The starting design is an 88-residue helical minibinder that lays its second and third helices across a bacterial ferredoxin, touching mostly loops.

Target sequence: MAAKATILPENVSGRFSVNSECIDCDLCRQEAPANFTREKMKGYSYVSKQPANEAEQEQCEAALQTCPVDAIAKG

Starting design: MHEVLIAVREMKIIVANAREEFGRMHPKNPRAARKYRIGIDAMEVRADIMEREAIEAIDEGDEDEMALIMRTLHKYGDALEKQRAKLN

Here is the predicted structure of the unmutated complex.
């Protein structure tokens, strides 16, 4: 019995998104603090701001590569 | 002891056992192995936090928080199983 991952509703539209496989660690928020935020009522991270410059882009890509459950996607 | 606190403490044991088992493995997939270790480390840290959150939620009667913790623990079990399957 496998649940499909779904895109989390709080993500702002754009290049990066977090899906429902997020396990509520804080690695992405450590890596890209300007771009990922925790939804404390639901217990996951989401993209609150798409990268605004090259530095933020690199940080979001690093967050994607670090996520242990591969819950971050780049479109 | 309350169900949610029992569940958190059981998950801490499960994560510790996964780390011990991983230390004895010789995974064929190095990327999956790196992700599995990162996941175990992250779950260990988060489970410590969840234990404190569970104690507080029980004390305050915060049933929504207790339910959230239970859902998160199910995600941990599923993620460990899924990640372990990718090691070879």
């Amino acid at each position: 019995m496998a649940a499909k991952a779904t895109i989390l509703p709080e993500n702002v539209s754009g290049r990066f998104s977090v899906n429902s496989e997020c396990i509520d660690c804080d690695l992405c928020r450590q890596e890209a603090p300007a771009n990922f935020t925790r939804e404390k009522m639901k217990g996951y991270s989401y993209v609150s701001k798409q990268p605004a410059n090259e530095a933020e882009q690199e940080q979001c890509e690093a967050a994607l590569q670090t996520c242990p459950v591969d819950a971050i996607a780049k479109g | 002891m309350h169900e949610v606190l029992i569940a958190v403490r059981e998950m801490k044991i499960i994560v510790a056992n996964a780390r011990e088992e991983f230390g004895r493995m010789h995974p064929k997939n190095p990327r999956a192995a790196r992700k599995y270790r990162i996941g175990i480390d992250a779950m260990e840290v988060r489970a410590d936090i969840m234990e404190r959150e569970a104690i507080e939620a029980i004390d305050e009667g915060d049933e929504d928080e207790m339910a959230l913790i239970m859902r998160t623990l199910h995600k941990y079990g599923d993620a460990l199983e899924k990640q372990r399957a990718k090691l070879n």

On binder helix 2, Arg31 and Lys35 form salt bridges with the target's Asp70, and Arg46 forms one with its Asp24. Between them, binder Ile38, Ala42 and Met43 rest on the target's Pro68, Cys25, Leu27 and Ile23. On helix 3, binder Leu68 lies against target Lys42 and Gly43, Tyr76 covers target Ile23, and Lys82 pairs with target Glu21. Binder Lys75 and Gln83 hydrogen-bond to the target backbone at Cys22 and Pro68, respectively.

All structures and mutation effects here are computed predictions, not measurements. Mutations are always in the binder, and each design is built from and compared with the best so far, called the reference.

Is it true that E44S/Q83H would leave binding to the target unaffected?

Prediction: Yes, essentially unaffected. Binder position 44 has no lasting target contact with either side chain. His83 gives up the hydrogen bond to the target's Pro68 backbone and leans on its Val69, while binder Lys86 gains a salt bridge to target Asp70. Gains and losses seem to balance, and the starting design remains the reference.

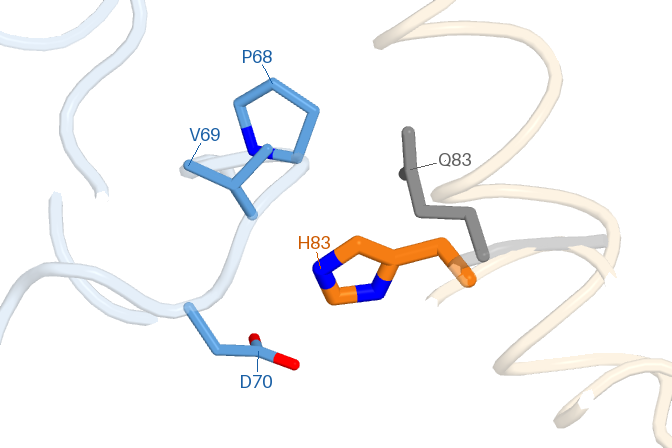
Q83H beside target Pro68, Val69 and Asp70, with the old side chain gray, the new one orange and target residues blue. In every panel, a dashed line is a polar contact in that particular model; the description keeps to bonds found in a majority of the models.

Is binding preserved, improved, or reduced following R31Q/L68F?

Prediction: Reduced. Neutral Gln31 loses the salt bridge to the target's Asp70, while Phe68 covers the same target residues as leucine did, Lys42 and Gly43. Binder Lys35 and Gln83 also lose hydrogen bonds to the target backbone. Either mutation could be responsible, and neither is kept.

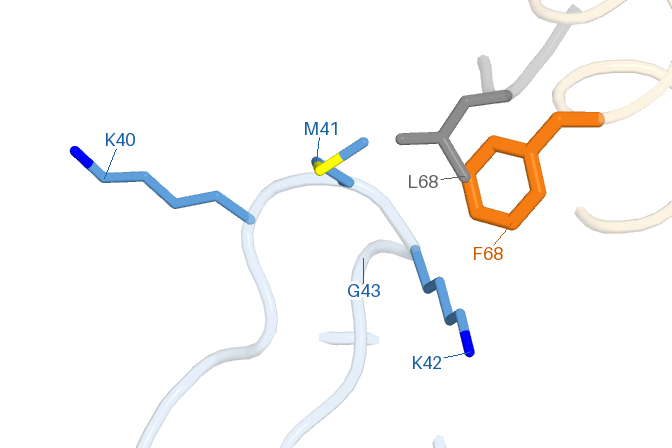
L68F with target Lys40, Met41, Lys42 and Gly43.

How does K35H/A42I/K75L/Y76I compare with the reference?

Prediction: It probably matches the reference. His35 still hydrogen-bonds to the target's Cys67 backbone and Asp70, but lacks lysine's salt bridge and its bond to target Gln65. The larger Ile42 extends its packing to target Pro68. Leu75 trades a backbone hydrogen bond for contact with target Glu21, and Ile76 stays on target Ile23. Added packing may offset the lost polar contacts. The reference stands.

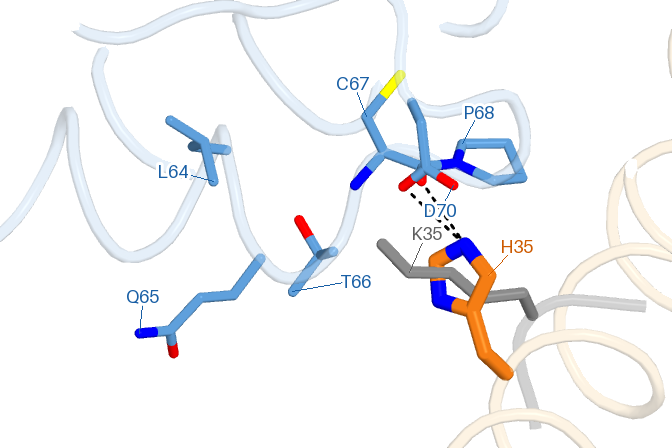
K35H with target Gln65, Cys67, Pro68 and Asp70.

Does R46L/K86L give the binder better affinity than the reference has?

Prediction: No, much poorer affinity. Arg46 holds the target's Asp24 through both charge and a backbone hydrogen bond, whereas Lys86 only grazes its Asp70. With leucines in both places, the binder has no reliable modelled position. Greasy side chains may suit these acidic spots poorly, and the pair is dropped.

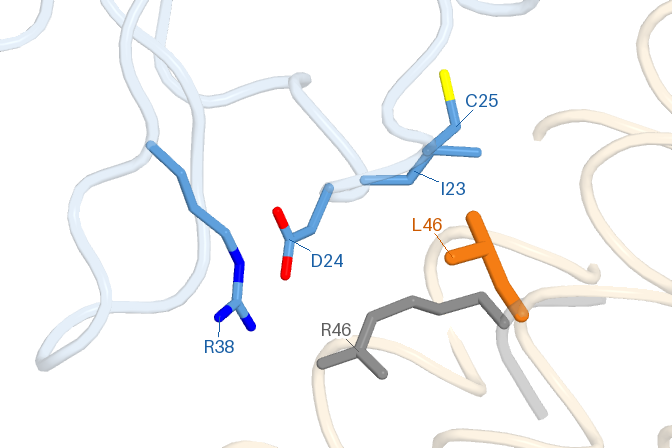
R46L with target Ile23, Asp24, Cys25 and Arg38.

Is it true that R46Q/K86E would leave binding unaffected?

Prediction: No, binding would drop. Gln46 lets go of the target's Asp24 and settles against its Cys25. Glu86 makes no lasting contact, and it puts a negative charge where lysine brushed the target's acidic Asp70. The lost salt bridge or the reversed charge could explain the decline. The reference is unchanged.

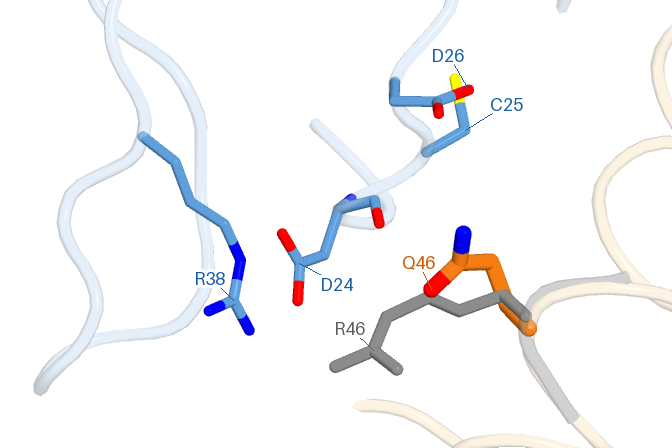
R46Q with target Asp24, Cys25, Asp26 and Arg38.

Is binding preserved, improved, or reduced following A42L/Q83L?

Prediction: Greatly reduced. No dependable complex emerges, so the design is set aside. Ala42 fits against the target's Cys25 and Leu27, and leucine at 83 cannot reproduce glutamine's hydrogen bond to the target's Pro68 backbone. Isoleucine was tolerated at 42 earlier, so any trouble there is unlikely to be size alone.

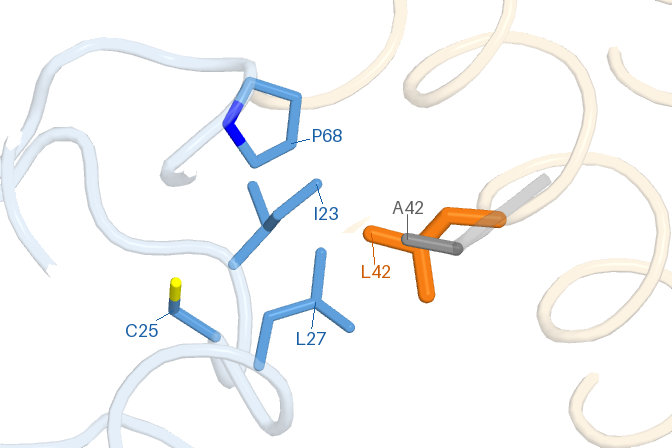
A42L with target Ile23, Cys25, Leu27 and Pro68.

How does R31N/R46E compare with the reference?

Prediction: It probably matches the reference. Asn31 loses the salt bridge to the target's Asp70, and Glu46 only skims its Asp24 and Cys25. Binder Lys86 picks up a bridge to Asp70, but the contacts do not fully explain the tolerance. Neither arginine appears indispensable, though both stay in the reference.

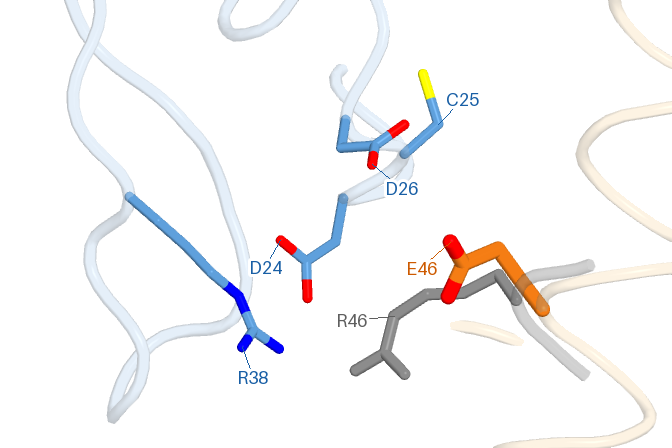
R46E with target Asp24, Cys25, Asp26 and Arg38.

Does R46Y/L68E give better affinity than the reference has?

Prediction: No, far poorer affinity. Tyrosine brings a bulky ring to where Arg46 pairs with the target's Asp24, and glutamate puts a charge where Leu68 rests on the target's Lys42 and Gly43. The binder's placement becomes uncertain, so crowding and lost nonpolar packing remain guesses. Neither mutation is kept.

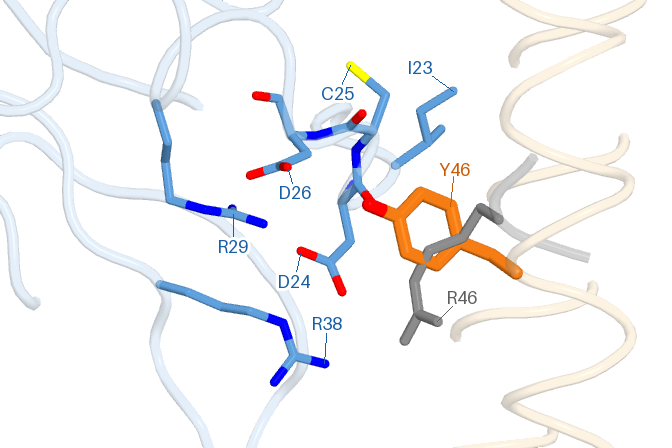
R46Y with target Asp24, Cys25, Arg29 and Arg38.

Is it true that K35L/I38S/L68K/K75F would leave binding unaffected?

Prediction: No, binding would drop sharply. Leu35 and Phe75 cannot donate the lysines' hydrogen bonds to the target backbone. Ser38 shrinks a side chain resting on target Pro68, and Lys68 brings a like charge toward target Lys42. No trustworthy arrangement is found, and no single mutation can be blamed. The reference stands.

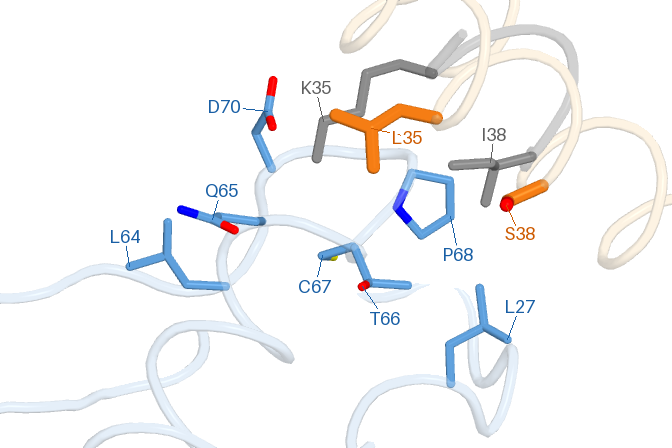
K35L/I38S with target Leu27, Gln65, Cys67, Pro68 and Asp70.

Is binding preserved, improved, or reduced following G39V/Q83V?

Prediction: Reduced. Val39 packs against the target's Pro68, which glycine hardly reaches, but Val83 loses the hydrogen bond to that proline's backbone. Binder Met43 also slips off target Ile23, and binder Arg46 loses its bond to the target's Asp24 backbone. The new packing apparently fails to cover these losses, and the pair is discarded.

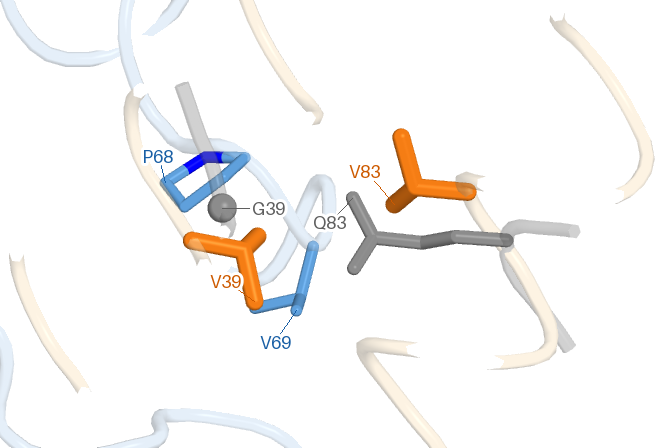
G39V/Q83V with target Pro68 and Val69.

How does I38L/G39R compare with the reference?

Prediction: It probably underperforms the reference by a wide margin. Both positions face the target's Pro68, with Ile38 resting on it and Gly39 just in reach. The mutant has no convincing docked position. A long, charged arginine may fit this nonpolar spot badly, or leucine's different branching may spoil the packing. Both are dropped.

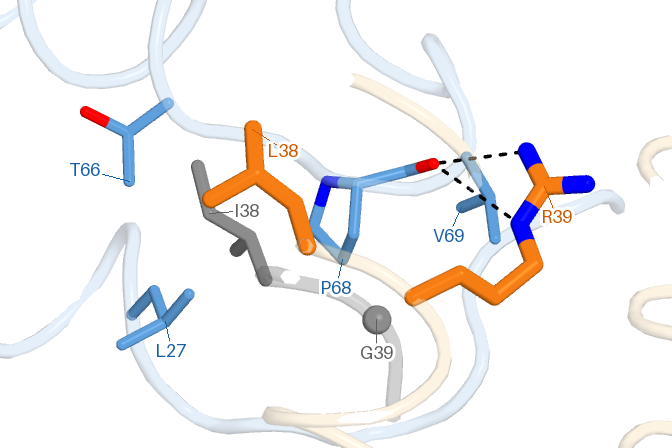
I38L/G39R with target Leu27, Thr66, Pro68 and Val69.

Does R46Q/Q83R give better affinity than the reference has?

Prediction: Yes, better affinity. Gln46 again leaves the target's Asp24 for its Cys25. Arg83 keeps the hydrogen bond to the target's Pro68 backbone, lies along its Val69 and adds a salt bridge to its Asp70. R46Q fared worse alongside K86E, which suggests that positive charge near Asp70 helps, although neither mutation is tested alone. This design becomes the reference.

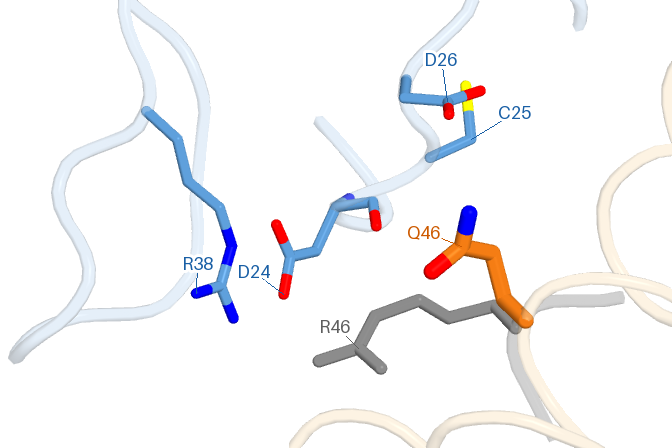
R46Q with target Asp24, Cys25, Asp26 and Arg38.

Is it true that E20R/E60N would leave binding unaffected?

Prediction: Yes, essentially unaffected. Binder positions 20, on helix 1, and 60, on helix 2, have no lasting target contact before or after. Making the binder more positive away from the interface seems to bring little, and the R46Q/Q83R reference stays.

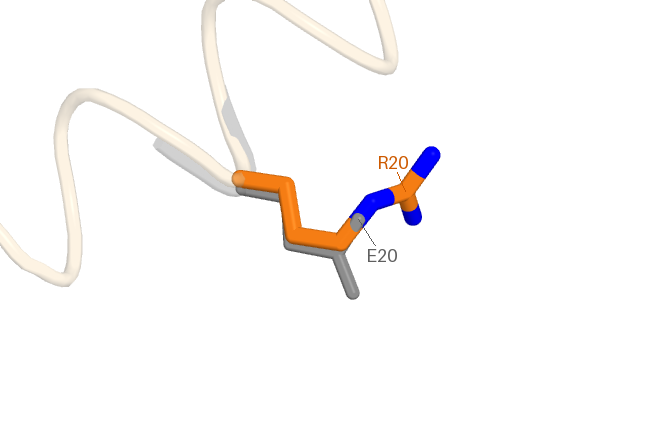
E20R, with no target residue close enough to be drawn.

Is binding preserved, improved, or reduced following R31K/I38T?

Prediction: Reduced. In this reference, Arg31 hydrogen-bonds to the target's Gln65, a contact that Lys31 loses despite keeping the charge. Ile38 spans the target's Thr66 and Pro68, while the smaller, more polar Thr38 touches only Pro68. Either loss could matter, and neither mutation is carried forward.

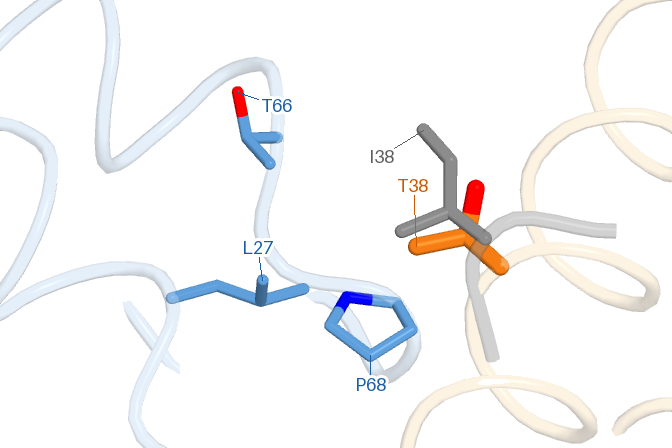
I38T with target Leu27, Thr66 and Pro68.

How does H2M/G39L compare with the reference?

Prediction: It probably matches the reference. Binder position 2 stays clear of the target, while Leu39 packs onto the target's Pro68, which glycine merely brushes. Binder Arg34 and Tyr76 gain hydrogen bonds to the target backbone, but binder Met43 loses its hold on target Ile23. Leucine seems to fit without a net gain here, so the reference stays.

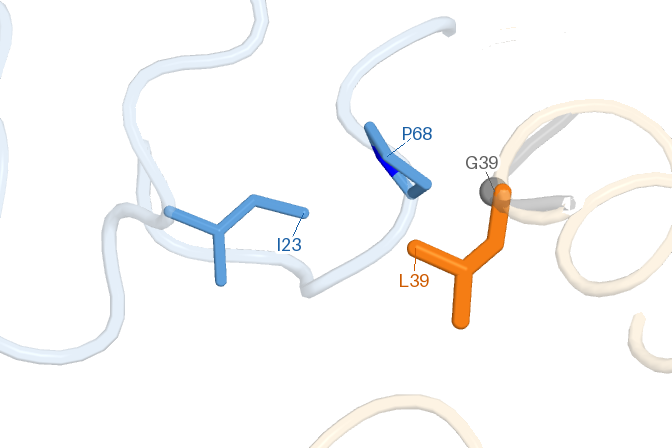
G39L with target Ile23 and Pro68.

Does R31K/M43I/K75R/R83H give better affinity than the reference has?

Prediction: No, much poorer affinity. Lys31 again loses the target's Gln65, and Ile43 hardly reaches its Ile23. Arg75 keeps the bond to the target's Cys22 backbone but leaves Ser20 and Ile23 for the target backbone at Lys42 and Gly43. His83 contacts target Val69 but gives up the Pro68 hydrogen bond and the Asp70 salt bridge. These losses plausibly add up, and the design is rejected.

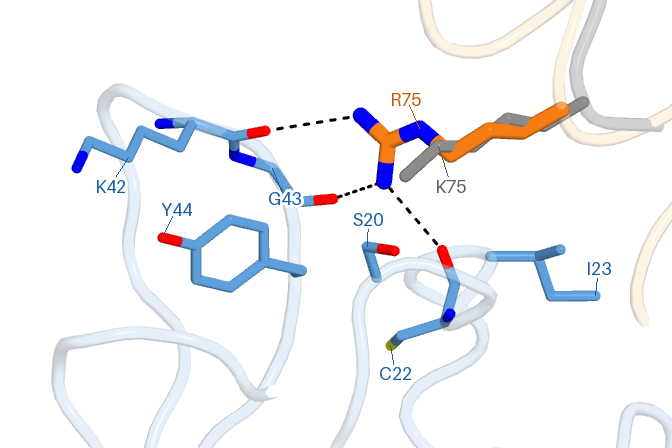
K75R with target Ser20, Cys22, Ile23, Lys42 and Gly43.

Is it true that G39L/E44S would leave binding unaffected?

Prediction: No, binding would rise. Leu39 again lays a nonpolar side chain on the target's Pro68 ring, and binder Arg31 regains its salt bridge to target Asp70. Ser44 makes no lasting contact. Each mutation appeared earlier in a design that only tied, so the gain may depend on their combination. Both join the reference.

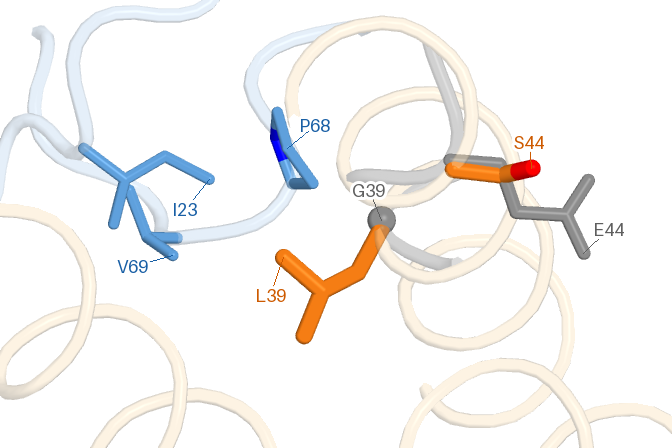
G39L/E44S with target Ile23, Pro68 and Val69.

Is binding preserved, improved, or reduced following G23A/M43I/A47L/E60N?

Prediction: Improved. Met43 only grazes the target's Ile23 in this reference, whereas Ile43 packs against it, and binder Ala42 gains contact with target Leu27. Binder Ala23, Leu47 and Asn60 stay off the target, though alanine may steady helix 1 better than glycine. Ile43 made little contact in an earlier design, so its fit appears to depend on context. All four mutations are kept.

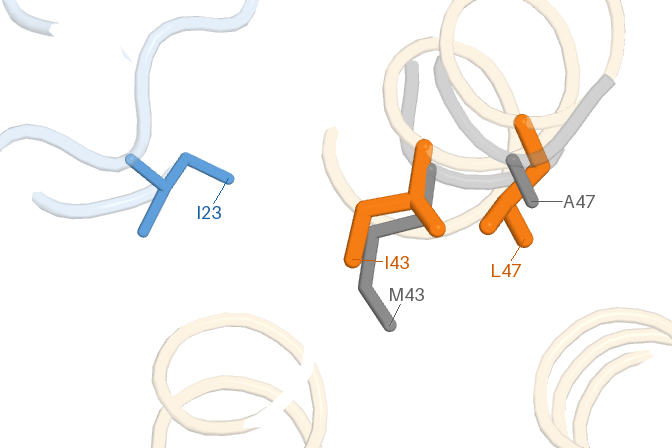
M43I/A47L with target Ile23.

This last design is the best overall. It carries G23A/G39L/M43I/E44S/R46Q/A47L/E60N/Q83R, has a confidently modelled interface and is predicted to bind far better than the starting design.

Final design: MHEVLIAVREMKIIVANAREEFARMHPKNPRAARKYRILIDAISVQLDIMEREAIEAIDNGDEDEMALIMRTLHKYGDALEKRRAKLN

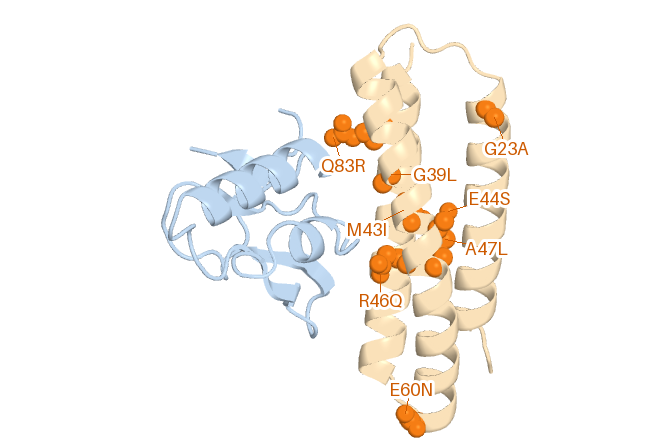
The final complex, with the target pale blue, the binder pale orange and side chains that differ from the start as orange spheres.

Against this ferredoxin, the predictions favor a nonpolar center with polar contacts around it. Binder Ile38 and Leu39 cover the target's Pro68, Ala42 fits against its Cys25 and Leu27, and Ile43 and Tyr76 cover its Ile23. Binder Leu68 rests on target Gly43.

Around that center, the favored side chains are long, positive hydrogen-bond donors. Binder Arg31, Lys35 and Arg83 surround the target's Asp70, and Lys82 pairs with its Glu21. Binder Arg34, Lys35, Lys75 and Arg83 bond to the target backbone at Gln65, Cys67, Cys22, Pro68 and Val69. Binder position 46 can do without a salt bridge, and glutamine against target Cys25 serves in the best design.

The predictions discourage replacing binder Ile38 or Leu68, and putting arginine at 39, leucine at 42, leucine or tyrosine at 46, or a nonpolar side chain at 35 or 83. Each of these was tried only alongside other mutations, so they are cautions about combinations rather than firm rules for single positions.